The target is the ribosome assembly RNA-binding protein YhbY from a Gammaproteobacteria bacterium: MPSTQPPQQQPQEKPNPREAKRMRAIGHKLHPLVIVGDKGASDAVLAELDRALTDHELIKVRVNLPREERVAELQRLKERSGAHIVQATGRVALLLRKARKPKAHLSNLLREF

The starting antibody Fv, with heavy (HC) and light (LC) chains each numbered sequentially: VH: EVQLQQSGAELVKPGASVKLSCTASGFTITDYFMHWVKQRPEKGLEWIGRIEVDKGEMKYDPKFQDKATITADTSSNTAYLQLSSLTSEDTAVYYCAGQQGLGIAYWGQGTTLTVSS VL: DIQMTQSPASLSASVGETVTITCRASGNIFIDLAWYQQKQGKSPQLLVYNADNLVDGVPSRFSGSGSGTQYSLKINSLQPEDFGSYYCQHSFYAPRTFGGGTKLEIK

A model of the two together, with the target as the first chain:
């Protein structure tokens, strides 16, 4: 039984500038779905992040850390989740991980606003 | 393999209601948006609305908000469009369509509704 | 509500010609635009999504382009099977409005 290896996933294709602009526009309508506290992301928060990305593909996260720690934590979230950072402003970041077969009703990329 | 099968043609009188159906095979509608689209003879496509099936949440074009009701039955994998207070302006072909990704890729064959006295 | 202005409403062309159909949105739709082909008596078929991504199996003579409020569908070297009606649709905002359509006829 394969138990603990992270999924083998090819790096996510980076959005082109027009796609990134659309994703930032979506982001303005999103609320933070995952919150990382002042001690960084626990394994439970990382599991929550994985579920959120799987379901919604594009999500907003809040990282409640001082600036230098925030940069490092965002990089850690990117590396652990395989997501692309579309935008990072202050304590908030917009993360993207496209699903191979998205659930249209959950994806923030597939709904109207 | 993916198919949306719509109910047969309808001939109805003004003032009546009608309920059109659209049964999916090859996918489960609870994971998708199901859309309805109207096309009057020699006219373009008009988006009526869509349902997010698992939550039963609908969005309608305001032009259809008092005319159309979109519902779904997950046990039969079927979406429905109910049209009320029918007039001659409702005479059209009605398409159901399924959205899996960007754009609406799966379309039913259309149901012709004729409203005639 | 976003209004879509599609032009031309009709177009006559010969096999082998190149044609361009345009859609203009009344506000930014952030490349969330699809193109559909509808042949006489048939259901619409998706050709392009996200402004310029071709659906698998669509011939490469079709191409979409645009951003912001201005979008185009170009068909190079028209084939007999390309004649029919074409519609754009935006989906960033509700309602997800279609353009008025373009009827492409053989000259």
């Amino acid at each position: 039984m394969p138990s603990t290896q992270p999924p083998q996933q090819q790096p996510q294709e980076k959005p082109n500038p027009r796609e990134a602009k659309r994703m930032r526009a979506i982001g303005h309508k999103l609320h933070p779905l995952v919150i990382v506290g002042d001690k960084g992301a626990s394994d439970a928060v990382l599991a929550e992040l994985d579920r959120a990305l799987t379901d919604h593909e594009l999500i907003k996260v809040r990282v409640n850390l001082p600036r230098e720690e925030r940069v490092a934590e965002l990089q850690r979230l990117k590396e652990r989740s395989g997501a692309h950072i579309v935008q990072a402003t202050g304590r908030v970041a917009l993360l993207l991980r496209k699903a191979r077969k998205p659930k249209a009703h959950l994806s923030n990329l597939l709904r109207e606003f | 393999e993916v198919q949306l099968q719509q109910s047969g043609a309808e001939l109805v009188k003004p003032g009546a209601s009608v309920k059109l159906s659209c049964t999916a095979s090859g996918f489960t509608i609870t994971d998708y948006f199901m859309h309805w689209v109207k096309q009057r003879p020699e006219k373009g496509l008009e988006w009526i609305g869509r349902i997010e099936v698992d939550k039963g949440e609908m969005k309608y074009d305001p032009k259809f908000q008092d005319k159309a009701t979109i519902t779904a039955d997950t046990s039969s994998n079927t979406a429905y469009l109910q049209l009320s207070s029918l007039t001659s302006e409702d005479t059209a072909v009605y398409y159901c369509a399924g959205q899996q990704g960007l754009g609406i890729a799966y379309w039913g064959q259309g149901t012709t509704l004729t409203v005639s006295s | 509500d976003i209004q879509m202005t599609q032009s031309p409403a009709s177009l006559s062309a010969s096999v082998g010609e190149t044609v361009t159909i345009t859609c203009r949105a009344s506000g930014n739709i952030f490349i969330d635009l699809a193109w559909y082909q509808q042949k006489q008596g048939k259901s619409p078929q998706l050709l392009v999504y996200n402004a310029d991504n071709l659906v698998d199996g669509v011939p490469s003579r079709f191409s979409g382009s645009g951003s912001g409020t201005q979008y185009s569908l170009k068909i190079n070297s028209l084939q007999p099977e390309d004649f029919g009606s074409y519609y754009c649709q935006h989906s960033f905002y509700a309602p997800r409005t279609f353009g008025g359509g373009t009827k492409l006829e053989i000259k």

All structures and outcomes described here are computed predictions, not measurements.

Against the starting design, LC Phe30 to Leu likely loses on binding by a wide margin. In CDR-L1, Phe30 rests against Arg22 and Ala25 on a target helix. Leucine is also hydrophobic but lacks the broad, flat face that suits an arginine, which may matter in this setting. The variant yields no reliable model of the complex and is dropped.

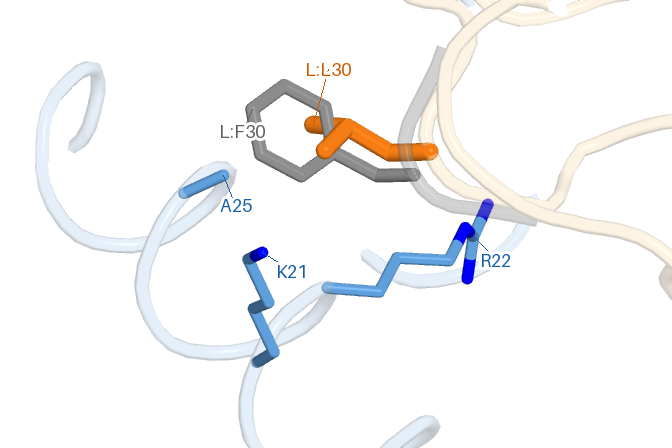
LC Phe30 to Leu beside target Lys21, Arg22 and Ala25, with the old side chain gray, the new one orange and target residues blue. Dashes in these pictures mark polar contacts in a single prediction; the text follows the consensus of the predictions, so the two can differ.

Once HC Arg50 to His, LC Asp52 to Gln and LC Ala94 to Phe are introduced, the predicted interaction weakens sharply. Arg50 in CDR-H2 and Asp52 in CDR-L2 form salt bridges with target Glu112 and Arg18, respectively, and their largely neutral replacements are poor substitutes. Ala94 in CDR-L3 lies against target Glu112 and shares a backbone hydrogen bond with Phe113, which a bulky ring could disturb. With no dependable pose, the causes cannot be separated, and none of the substitutions is kept.

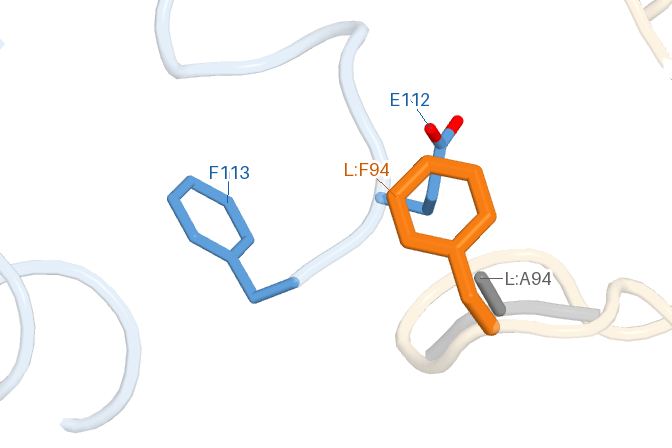
LC Ala94 to Phe near target Glu112 and Phe113, with the variant overlaid on the earlier design's pose.

With HC Gly101 to Asp and LC Ala94 to Val, engagement with the target likely fades severely. Gly101 in CDR-H3 only grazes target Leu110, a hydrophobic neighbor unsuited to a charge. LC position 94 again grows, and again the complex cannot be modelled reliably. Space beside target Glu112 may be tight, though neither variant isolates that position. The starting design stays.

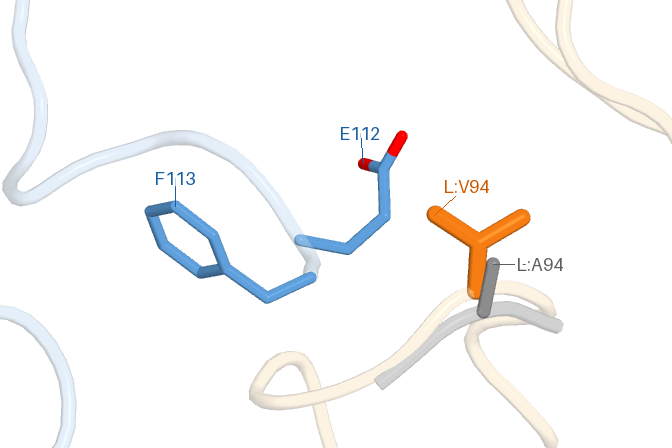
LC Ala94 to Val near target Glu112 and Phe113, with the variant overlaid on the earlier design's pose.

HC Leu102 to Ile together with LC Tyr93 to Phe greatly weakens predicted binding. Leu102 in CDR-H3 nestles against target Leu110, while Tyr93 in CDR-L3 only brushes Glu112 and Phe113. Moving the leucine's branch toward the backbone could spoil that fit, but the lost tyrosine hydroxyl may also contribute. These conservative substitutions leave no credible pose, and both are discarded.

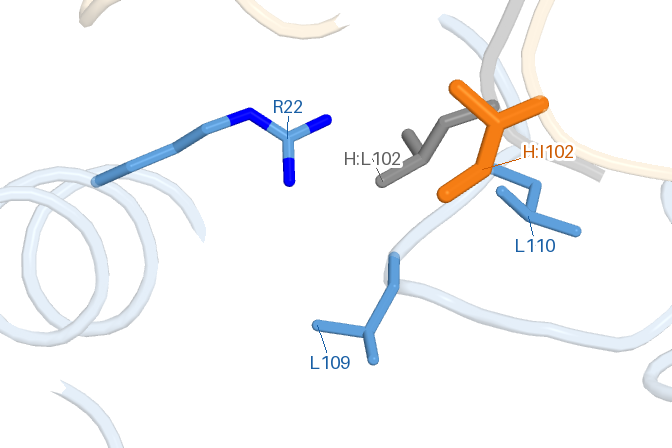
HC Leu102 to Ile, with target Arg22, Leu109 and Leu110.

Next is HC Asp31 to His, and the result is predicted to be a far looser binder than the starting design. Asp31 in CDR-H1 lies against target His105 and makes backbone-mediated hydrogen bonds with it and Ala104. Histidine is larger and gives up the negative charge near target Lys103, either of which could unsettle this patch. No trustworthy pose emerges to tell which, and aspartate stays.

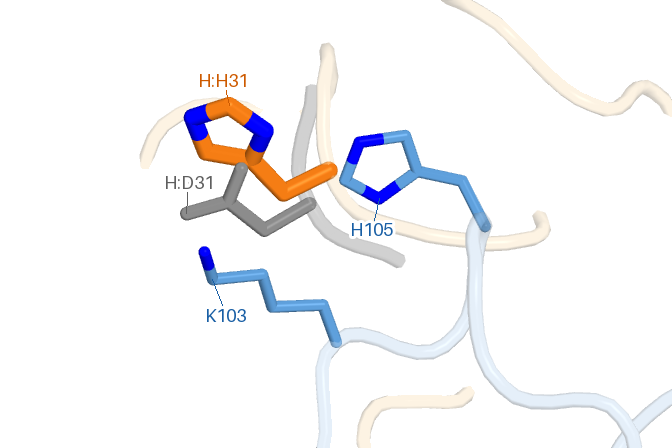
HC Asp31 to His, with target Lys103 and His105.

The LC Asn53 to Lys variant shows improved predicted binding. Asn53 in CDR-L2 has no consistent contact, whereas the longer, positive lysine forms a salt bridge with target Glu19. LC Asn50 loses its hydrogen bond to that glutamate, so the gain plausibly comes from trading a neutral partner for a charged one. This becomes the best design so far.

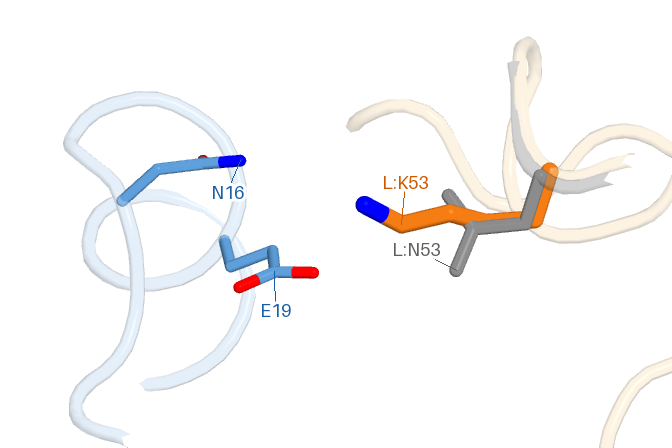
LC Asn53 to Lys, with target Asn16 and Glu19.

Against the best design so far, LC Asp52 to Glu likely ties on binding. Either acid forms the salt bridge with target Arg18, suggesting that the flexible arginine accommodates the extra length. With no clear gain, Asp52 is retained.

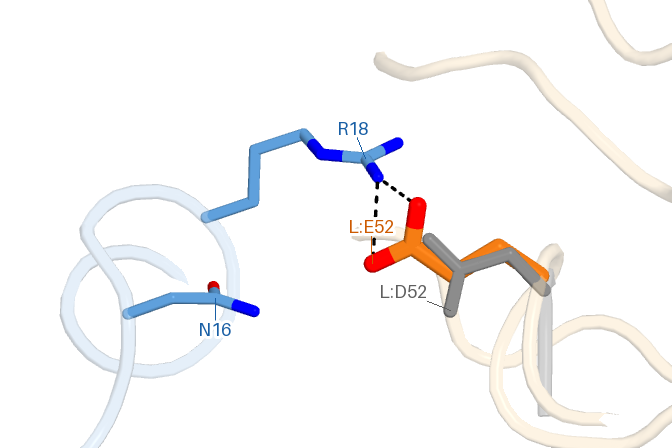
LC Asp52 to Glu, with target Asn16 and Arg18.

Once HC Gly101 to Tyr and LC Tyr93 to Met are introduced, the modelled interaction weakens. Where glycine skims target Leu110, tyrosine reaches the target's N-terminal segment, hydrogen bonding to the Thr4 backbone and lying along Thr4, Gln5 and Pro6. Met93 remains peripheral. Meanwhile, HC Asp31 and Phe33 lose contacts with target Ala104, and HC Glu52 with His105. New contacts with a probably flexible tail may be worth little, and the pair is not kept.

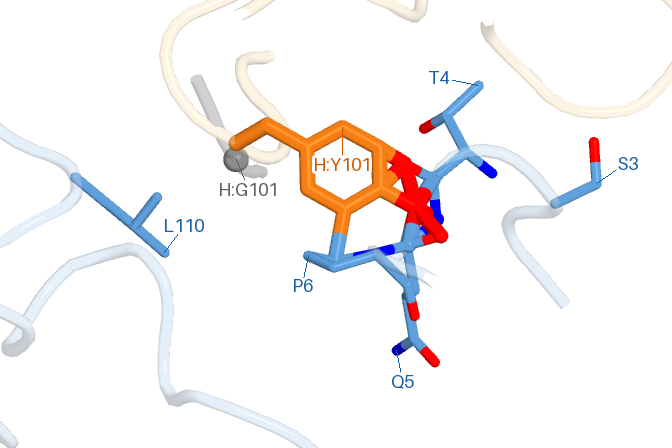
HC Gly101 to Tyr, with target Ser3, Thr4, Gln5, Pro6 and Leu110.

With HC Phe33 to Tyr and LC Phe30 to Leu, engagement likely fades drastically. Phe33 in CDR-H1 sits among target Ala104, His105 and Arg111, where an added hydroxyl would need room and a partner. LC Phe30 covers target Lys21, Arg22 and Ala25. The complex has no reliable pose, as with Leu30 alone, so the tyrosine's own effect is unclear. Neither is adopted.

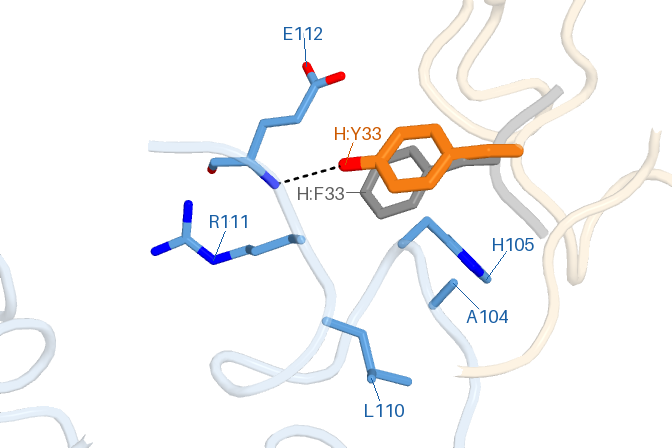
HC Phe33 to Tyr, with target Ala104, His105, Leu110, Arg111 and Glu112.

HC Gly101 to Thr with LC Ser91 to Thr strengthens predicted binding. Before and after, HC position 101 only grazes target Leu110, and LC position 91 in CDR-L3 only grazes Arg111 and Glu112. Elsewhere, HC Lys59 gains a hydrogen bond to the target's Glu112 backbone, HC Leu102 meets Arg111, and LC Ile31 meets Arg22. The Ala104 and His105 contacts lost in the Tyr101 variant disappear here too, so that loss alone cannot decide the outcome. The branched threonines may steady their loops, though neither can be credited separately. Both carry forward.

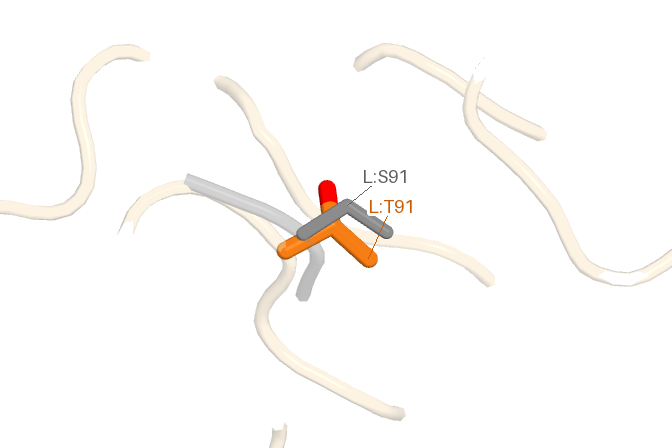
Close-up of LC Ser91 to Thr, with no target residue near enough to draw.

Next come HC Val53 to Pro, HC Gln100 to Phe and LC Tyr93 to Lys, giving a predicted looser binder than the best design so far. Position 53 in CDR-H2 has no consistent contact either way, and Lys93 stays peripheral. Gln100 in CDR-H3 skims target Ala104 and Leu110, whereas Phe100 lies against Pro7. The pose shifts, restoring contacts with target Ala104 and His105 but costing HC Lys59 its hydrogen bond and salt bridge with Glu112. Proline's backbone constraint might drive the shift, but it is not tested alone. The combination is set aside.

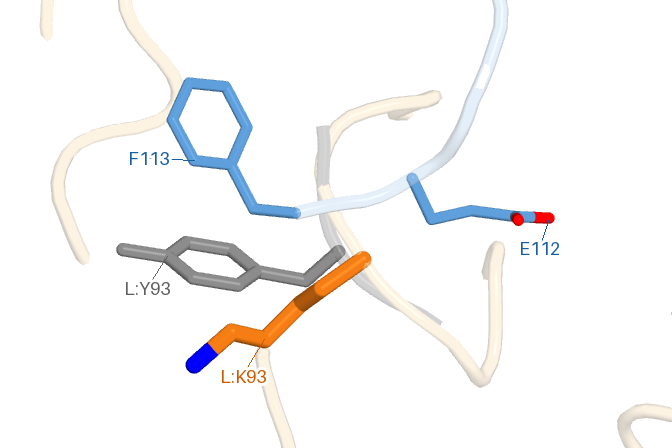
LC Tyr93 to Lys near target Glu112 and Phe113, with the earlier binder overlaid on the new pose.

The variant with HC Ile104 to Met, LC Phe30 to Leu and LC Tyr93 to Lys shows improved predicted binding. Position 104 in CDR-H3 still makes no lasting contact, and Lys93 only brushes target Glu112 and Phe113. Leu30 keeps the contact with target Arg22 and exchanges Lys21 and Ala25 for Phe113, a suitable hydrophobic partner. HC Asp31 gains a salt bridge with target Lys103 and regains its backbone bond to Ala104. HC Arg50 is no longer close to the like-charged target Arg111, although HC Lys59 lets go of Glu112. Given its earlier results, Leu30 apparently depends on the surrounding sequence. All three enter the best design so far.

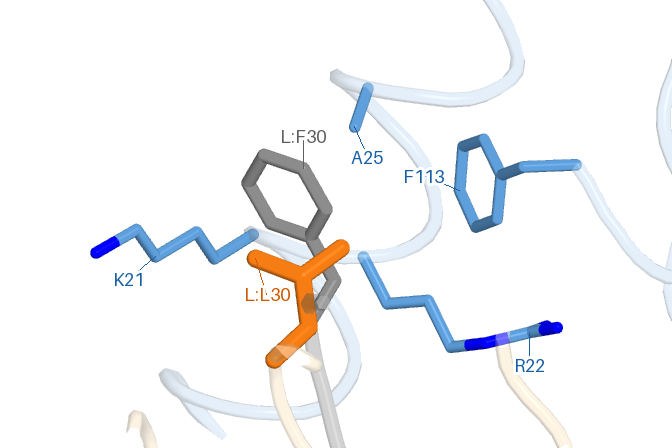
LC Phe30 to Leu, with target Lys21, Arg22, Ala25 and Phe113.

Against the best design so far, HC Tyr32 to Leu, HC Phe33 to Tyr and HC Asp54 to Asn together likely lose heavily on binding. Leu32 in CDR-H1 keeps only a faint touch on target Ala104, where tyrosine also brushes Pro102 and His105. Tyr33 trades packing against Ala104 for a hydrogen bond to the target's Glu112 backbone. Asn54 in CDR-H2 still lies against His105. HC Asp31 loses its Lys103 salt bridge and His105 backbone bond, and HC Glu52 loses its salt bridge with target Arg111. The new hydrogen bond seems poor compensation, and the variant is dropped.

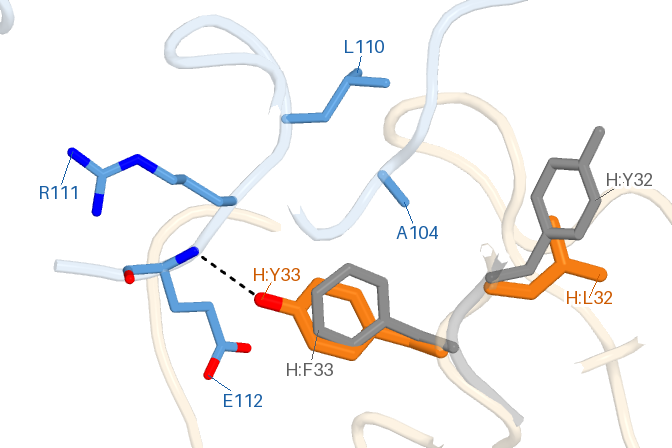
HC Phe33 to Tyr and HC Tyr32 to Leu near target Ala104, Leu110, Arg111 and Glu112, with the earlier binder overlaid on the new pose.

Once HC Gln100 to Phe and HC Ala105 to Asp are introduced, the predicted interaction strengthens. Here Phe100, like glutamine, only skims target Ala104 and Leu110, and position 105 in CDR-H3 has no consistent contact before or after. HC Arg50 again comes near target Arg111, which should be unfavorable. The contacts do not explain the gain, which may reflect loop shape or overall charge. Both substitutions carry forward.

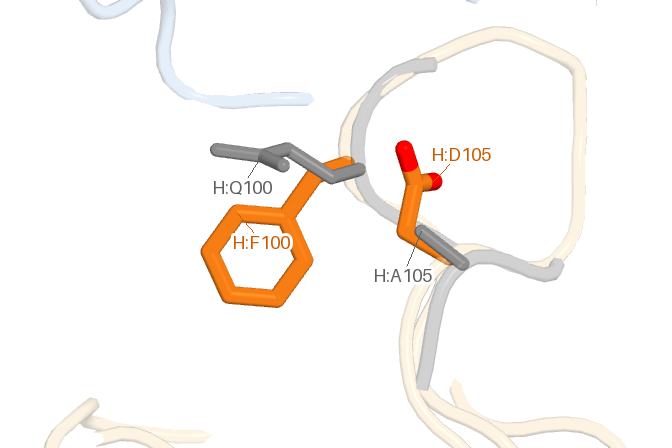
Close-up of HC Gln100 to Phe and HC Ala105 to Asp, with no target residue near enough to draw.

With HC Tyr32 to Asp and LC Phe92 to Arg, engagement likely fades steeply. Tyr32 now rests against target Ala104, while Phe92 in CDR-L3 lies against Phe113 and shares a backbone hydrogen bond with it. Putting charges in place of rings beside these nonpolar residues plausibly undermines the packing. No reliable pose remains to apportion the effect, and neither is kept.

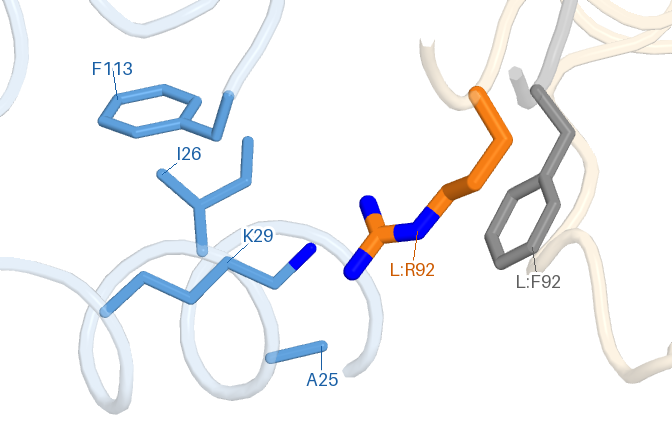
LC Phe92 to Arg, with target Ala25, Ile26, Lys29 and Phe113.

The best design overall carries HC Phe100, Thr101, Met104 and Asp105 with LC Leu30, Lys53, Thr91 and Lys93. It has a confidently modelled interface and is predicted to bind far better than the starting design: VH: EVQLQQSGAELVKPGASVKLSCTASGFTITDYFMHWVKQRPEKGLEWIGRIEVDKGEMKYDPKFQDKATITADTSSNTAYLQLSSLTSEDTAVYYCAGQFTLGMDYWGQGTTLTVSS VL: DIQMTQSPASLSASVGETVTITCRASGNILIDLAWYQQKQGKSPQLLVYNADKLVDGVPSRFSGSGSGTQYSLKINSLQPEDFGSYYCQHTFKAPRTFGGGTKLEIK

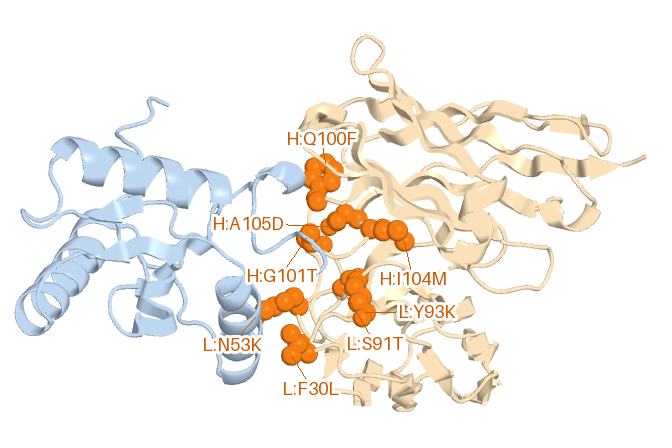
The whole final complex, with the target pale blue, the binder pale orange and side chains that differ from the start as orange spheres.

The predictions favor a binder that spans the target's Arg18 to Ala25 helix and its C-terminal stretch from Lys103 to Phe113. On the helix, they favor complementary charges, with LC Lys53 for Glu19 and LC Asp32 for Arg22, supported by hydrophobic packing from LC positions 30 and 31. Either acid serves at LC position 52, although its Arg18 salt bridge is not among the final contacts.

Along the C-terminal stretch, they favor acids at HC Asp31 and Glu52 for target Lys103 and Arg111, and arginines at HC 50 and LC 96 for Glu112. The packing comes from aromatic HC Tyr32 and Phe33 around Ala104 and His105, HC Leu102 on Leu110, and LC Phe92 on Phe113. Backbone hydrogen bonds from HC Asp31 and LC Phe92 are worth preserving.

The predictions disfavor histidine at HC 31. Less certainly, because these were tried only in combinations, they disfavor replacing those aromatics or HC Leu102, enlarging LC Ala94, neutralizing salt bridges and reaching for the target's N-terminal tail. Most predicted gains come with grouped substitutions at the edge of the interface, and these are best judged together, since the same substitution can fare differently in another background.